# Exploring a minibinder against an Acetivibrio DUF2019 protein

The target is a DUF2019 domain-containing protein from Acetivibrio, possibly just one domain of it.

Target sequence: MKKKLSAEEIRSQYIKSLLIIEKSNLEGEYKIGNKEGKKIIKLFKLLEEDIDLAKEVLPSLFEHESVKVKICVAAHCLALEIFEEQAVDILEKISELNLRVFSFEAEMTLKVWREQVFKSLSEVKRKYGITSKVTQFRLVWPFFLLMLDIP

The site is mostly helical, mixing nonpolar residues such as F104, F143 and M147 with charged ones such as E107, E115 and K127. Our 68-residue binder meets it mainly through its first and third helices.

Starting binder: SLFDRAKQASRELQEAVKSADNWEDLKRKAREIIKENGLPPKYAKYAIYGLAKALGLDEEVEKFEKEN

Co-folded model of the target and the binder:
Amino acid sequence: MKKKLSAEEIRSQYIKSLLIIEKSNLEGEYKIGNKEGKKIIKLFKLLEEDIDLAKEVLPSLFEHESVKVKICVAAHCLALEIFEEQAVDILEKISELNLRVFSFEAEMTLKVWREQVFKSLSEVKRKYGITSKVTQFRLVWPFFLLMLDIP
Amino acid sequence: SLFDRAKQASRELQEAVKSADNWEDLKRKAREIIKENGLPPKYAKYAIYGLAKALGLDEEVEKFEKEN
Repeated sequence: MKKKLSAEEIRSQYIKSLLIIEKSNLEGEYKIGNKEGKKIIKLFKLLEEDIDLAKEVLPSLFEHESVKVKICVAAHCLALEIFEEQAVDILEKISELNLRVFSFEAEMTLKVWREQVFKSLSEVKRKYGITSKVTQFRLVWPFFLLMLDIP
Repeated sequence: SLFDRAKQASRELQEAVKSADNWEDLKRKAREIIKENGLPPKYAKYAIYGLAKALGLDEEVEKFEKEN
């Protein structure tokens, strides 16, 4: 895997991992979901390093039938500061659906973005030592872990 | 419902990231939030794990994954 992945390969890997995450969320298999989540973060870092590739990969994923794919792609677009209007529109629509965990995930993603968590990021970095741009949208993920452990 | 209490706890956990003084303080706040919302006590360790992941605290994440 030393060669550079194509846009289509990255898009395919996004879909594959997000569908596994979606299933693991519904079944409460948090370790499987977390493993796949790490793969998604690695893919995001490739797009962060190459914004033209991100603009090629992400837009078609807004149209994917999976709600989890839509949420993740919207969050990543917000983090990259591209396609922000489309990302907000999709998250608003999903947040109004009665899809329990996924609708709440969309709500929390919008809350992080609208409350301008970016303004407080320097304080969070100082207090906790974080270094990654995408971590600010990972604040939605604590809720996600709580819901996965429903005995 | 358990789901409603988990949603409220999640909102409070997000606010706690901003209000806490440091990681130890955040962990203390997280345990309190789980308890005050009437969630199973074991949810506290998962909330703390999720916060460590969200904050990129790799050493804390590794500790949790080795122990669990």

Every structure and outcome here is a computer prediction, with nothing measured. All replacements are in the binder, and each variant is built on and compared with the running best, initially the starting design.

## F to Y at position 3, E to Q at position 65

Binder F3 rests against target R100, V101 and M147, while E65 forms a salt bridge with target K38. Predicted affinity decreases. The binder shifts, Y3 keeps only R100, hydrogen-bonding to its backbone, and Q65 hardly reaches K38. Lost nonpolar packing or the lost charge pair could be responsible.

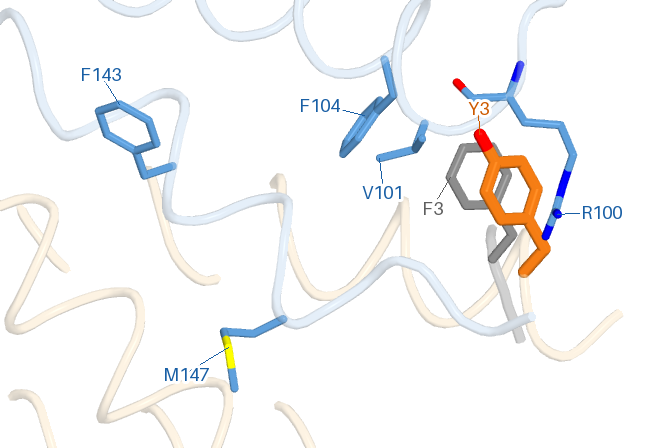
F to Y at position 3 near target R100, V101 and M147, with the old side chain gray, the new one orange and target residues blue. Throughout, dashed lines are the polar contacts of just the one model drawn; a bond that most other predictions lack is treated as absent in the text.

## Y to F at position 43, L to H at position 55

Binder Y43 contacts target L146, and L55 sits against target Y128 and I130. The predicted effect is negative. In a shifted pose, F43 only grazes M147 and H55 loses Y128. Polar histidine may suit this greasy patch less well than leucine.

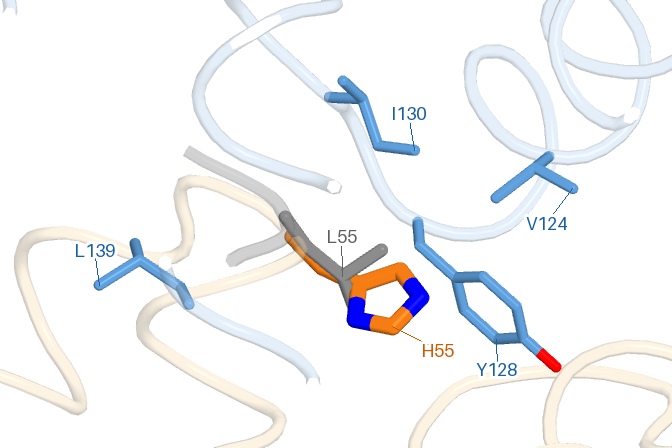
L to H at position 55, with target Y128 and I130.

## S to E at position 19, K to M at position 53

Binder S19 brushes target K127. K53 hydrogen-bonds to target N34 and, through a backbone contact, R138, and lies against L145. Predicted affinity holds steady. E19 stays peripheral and M53 merely skims N34, suggesting that lysine's contacts are dispensable.

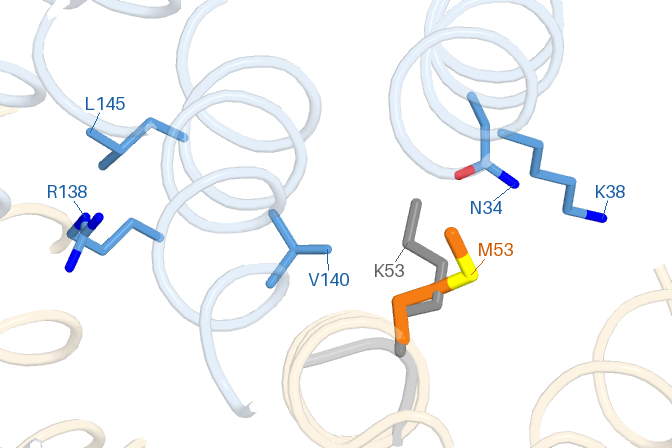
K to M at position 53, with target N34, R138 and L145.

## K to H at position 18, N to I at position 22

Binder K18 has a salt bridge to target E115 and a backbone hydrogen bond with K127; N22, in a loop, lightly touches target K127 and Y128. Predicted affinity decreases sharply. No reliable binding arrangement emerges, so contacts cannot explain why.

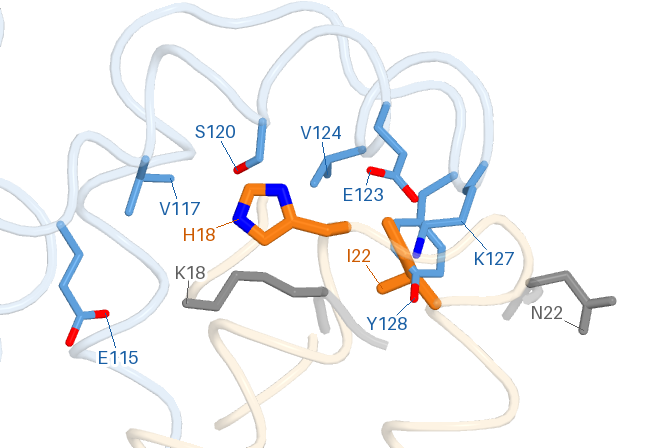
K to H at position 18 and N to I at position 22, overlaid on the earlier pose near target E115, K127 and Y128.

## K to Y at position 18, K to M at position 53

Again, binder K18 pairs with target E115, and K53 bonds with target N34 and R138. Predicted affinity increases, making this the running best.

Y18 gives up the salt bridge but lays its ring against target K119 and V124, keeping the K127 backbone bond. M53 settles against target N34 and P142. Since methionine appeared in an earlier neutral variant, the tyrosine's broad packing surface is the likelier source of the gain.

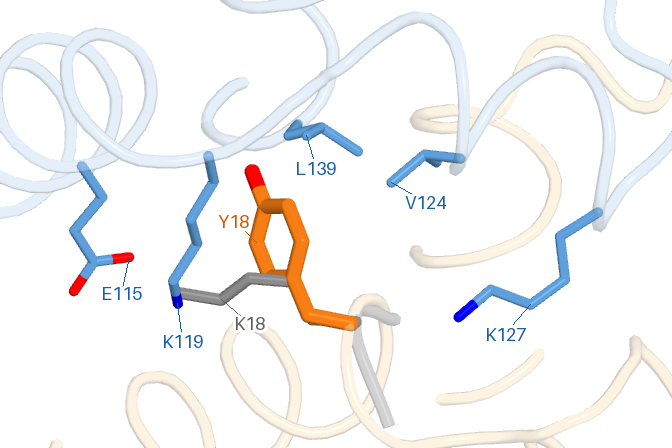
K to Y at position 18, with target E115, K119, V124 and K127.

## A to K at position 9, Y to F at position 46

Binder A9 has no consistent partner, whereas Y46 now leans on target Y30 and L146. The pair lowers predicted affinity. K9 finds no steady contact either, and F46 retains just a glancing touch on Y30. The missing hydroxyl may have helped seat the ring.

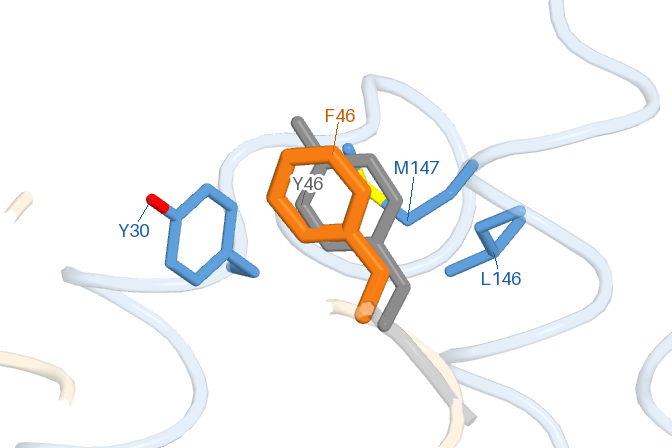
Y to F at position 46, with target Y30 and L146.

## F to E at position 3, G to I at position 50

Binder F3 covers target R100 and V101, and G50 sits at the edge of contact with target P142, F143 and L146. The predicted effect is negative. E3 gains a salt bridge to R100 but loses V101, while I50 presses against W141, F143, F144 and M147. These gains may not repay the loss of phenylalanine, or isoleucine may crowd a tight space.

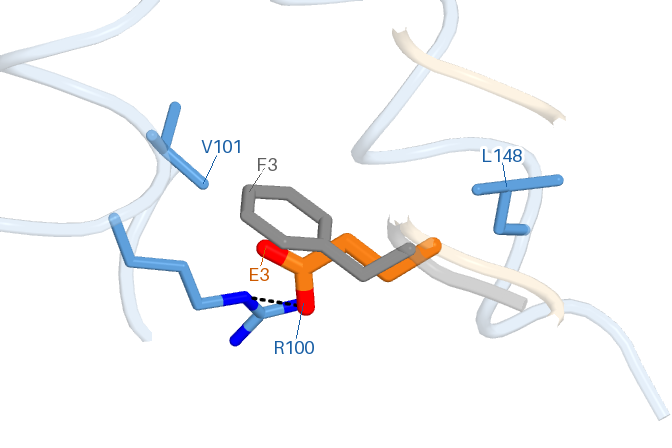
F to E at position 3, with target R100 and V101.

## Y to G at position 18, A to F at position 20

Binder Y18 lies against target K119 and V124, and A20 has a backbone hydrogen bond with target K127. Predicted affinity drops. F20 reaches V124, but G18 barely meets the target, and binder V17 and L26 lose contacts with target Y128. Removing the ring probably costs packing, and glycine may loosen the helix.

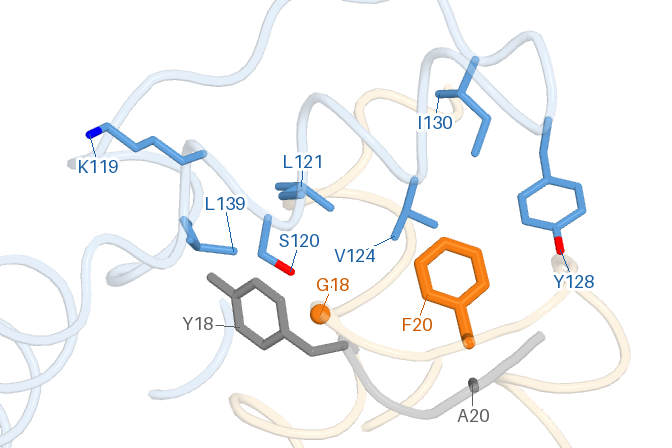
Y to G at position 18 and A to F at position 20, with target K119, V124 and Y128.

## A to R at position 16, M to S at position 53

Binder A16 grazes target Y128, while M53 contacts target N34 and P142. The predicted effect is neutral, and the running best stays. R16 remains marginal, and S53 restores hydrogen bonds with N34 and R138. Position 53 apparently accepts polar and nonpolar side chains alike.

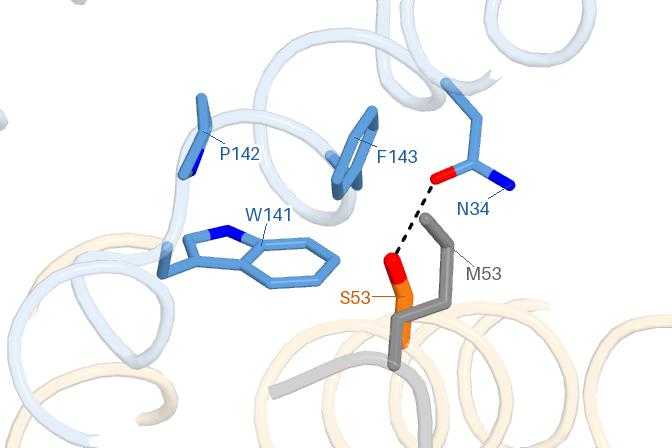
M to S at position 53, with target N34 and P142.

## A to L at position 20, Y to R at position 49

Binder A20 makes its backbone bond with target K127; Y49 rests on target Y30 and hydrogen-bonds to N34. The predicted effect is strongly negative. L20's backbone bond moves to Y128, and R49 loses Y30 and scarcely touches N34. Arginine may be unable to match tyrosine's combination of ring and hydroxyl, though the loop change could also contribute.

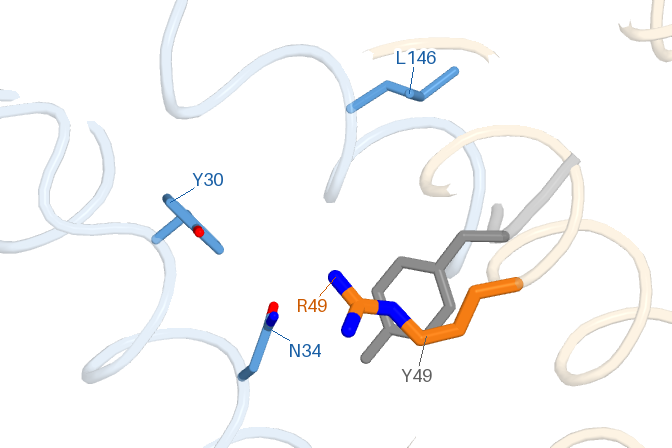
Y to R at position 49, with target Y30 and N34.

## N to V at position 22, A to M at position 54

Binder N22 lies just within reach of target K127 and Y128, and A54 tucks against target L139. Predicted affinity falls steeply, and the complex has no dependable pose. Methionine might overfill alanine's space, but both variants that replace N22 lose their pose, so the loop may need its asparagine.

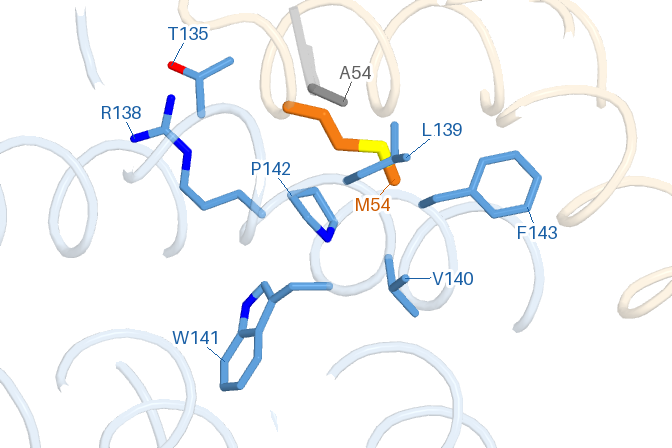
A to M at position 54, with target L139 and P142.

## R to M at position 11, A to M at position 20

Binder R11 lies along target F104 and forms a salt bridge with E107, while A20 bonds with target K127. Here predicted affinity decreases. M20 preserves that backbone bond, and M11 contacts F104 and M108 but cannot pair with E107. The lost charge is a plausible cause, although every variant enlarging A20 also fares worse.

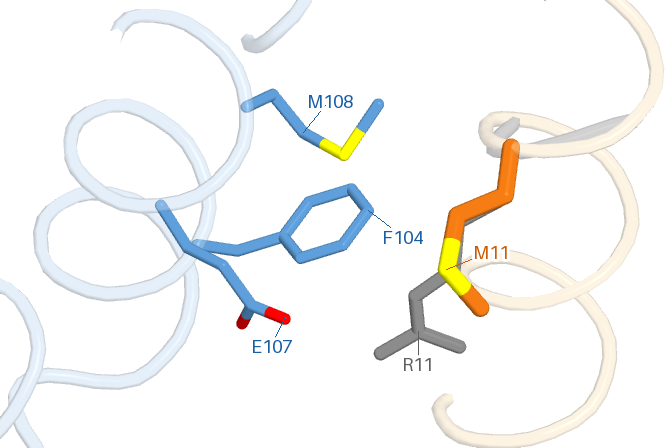
R to M at position 11, with target F104, E107 and M108.

## S to L at position 10, M to A at position 53

Binder S10 touches target F104, and M53 meets target N34 and P142. Predicted affinity is essentially unchanged, so neither replacement is kept. L10 adds F143 and M147, while A53 makes only a backbone bond with R138. Losses elsewhere, including binder E65's salt bridge to target K38, may offset the extra packing.

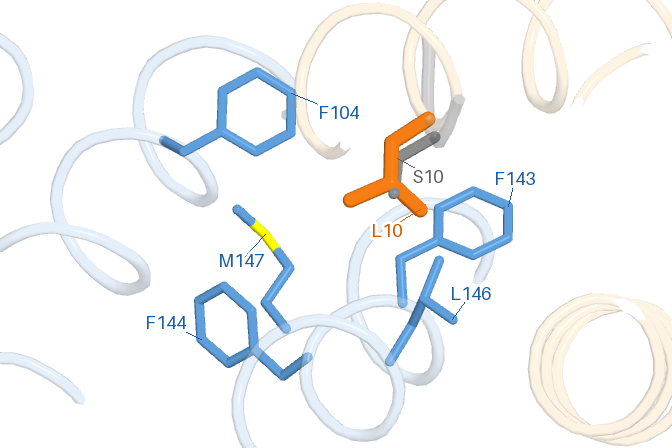
S to L at position 10, with target F104, F143 and M147.

## A to K at position 6, Q to Y at position 14

Binder A6 touches target M147. Q14 now contacts target M108 and V112 and hydrogen-bonds to K111. Predicted affinity increases substantially, and this variant becomes the running best.

K6 stretches along target L146 and M147 and hydrogen-bonds to the L148 backbone. Y14 spreads across target M108, K111, V112, E115 and F143, with a hydrogen bond to E115. Both offer a nonpolar body with a polar tip, which probably suits these mixed surfaces, but their contributions cannot be separated.

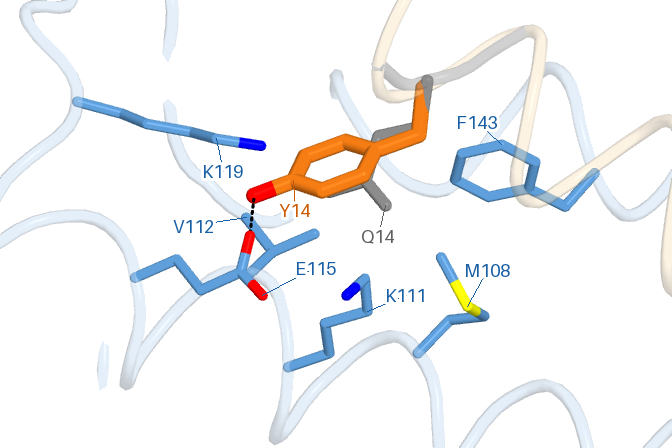
Q to Y at position 14, with target M108, K111, V112, E115 and F143.

## F to P at position 3, L to Y at position 26

Binder F3 sits against target R100, V101 and M147, and L26 against target Y128. The result is a large decrease in predicted affinity, with no trustworthy pose to inspect. Proline removes the aromatic ring and could disturb the first helix, while tyrosine may be too bulky at 26.

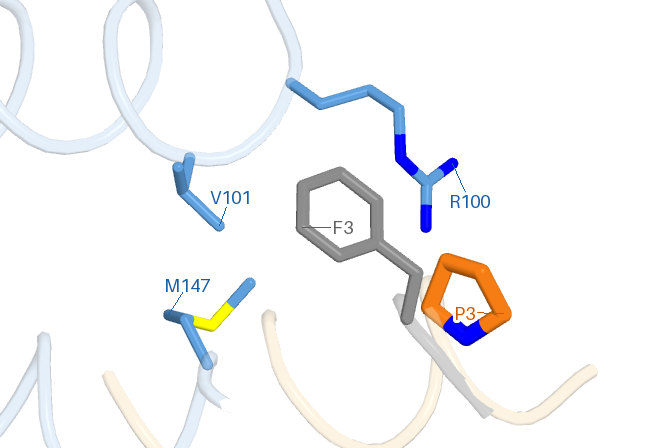
F to P at position 3, overlaid on the earlier pose near target R100, V101 and M147.

## K to I at position 6, V to F at position 17

Binder K6 contacts target L146 and M147 and bonds to the L148 backbone. V17 touches target V124, with backbone bonds to K127 and Y128. The predicted effect is negative. I6 gains I150 but loses M147 and the hydrogen bond; F17 gains L139 but loses the K127 bond. The added grease seemingly fails to compensate for those polar links.

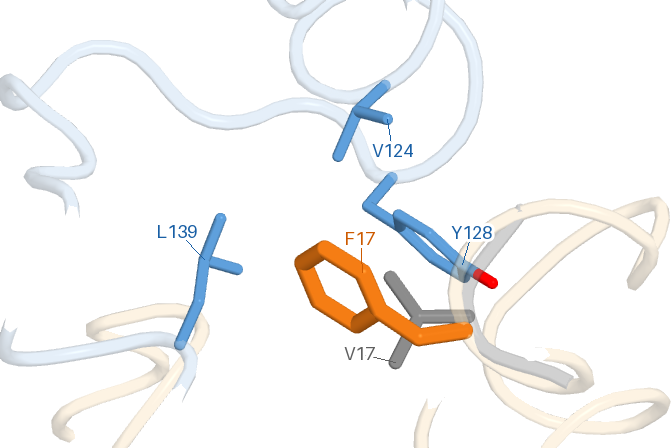
V to F at position 17, with target V124, Y128 and L139.

## What this target wants from a binder

The overall best carries K6, Y14, Y18 and M53. Its modelled interface is confident, and its predicted affinity is far above the starting design's.

Final binder: SLFDRKKQASRELYEAVYSADNWEDLKRKAREIIKENGLPPKYAKYAIYGLAMALGLDEEVEKFEKEN

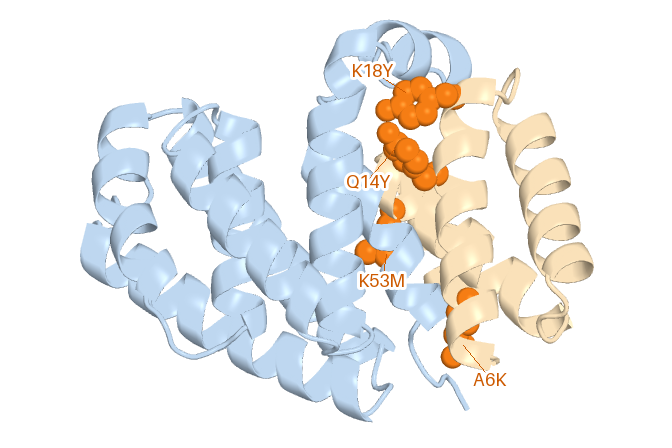
The final complex, with the target pale blue, the binder pale orange and side chains that differ from the start as orange spheres.

Because replacements come in pairs, single-position lessons remain inferences. On the binder's first helix, the predictions favor aromatic packing: F3 against target R100, V101 and M147, Y14 against M108 and V112, and Y18 against K119 and V124. They also favor long side chains with polar ends, with binder K6 reaching the target L148 backbone and R11 pairing with target E107.

On the third helix, they favor tyrosines at 46 and 49 beside target Y30, and leucine at 55 against target Y128 and I130. Position 53 is tolerant. The predictions argue against enlarging binder V17, A20, L26, G50 or A54, making N22 hydrophobic, or trading an interface ring for a charge.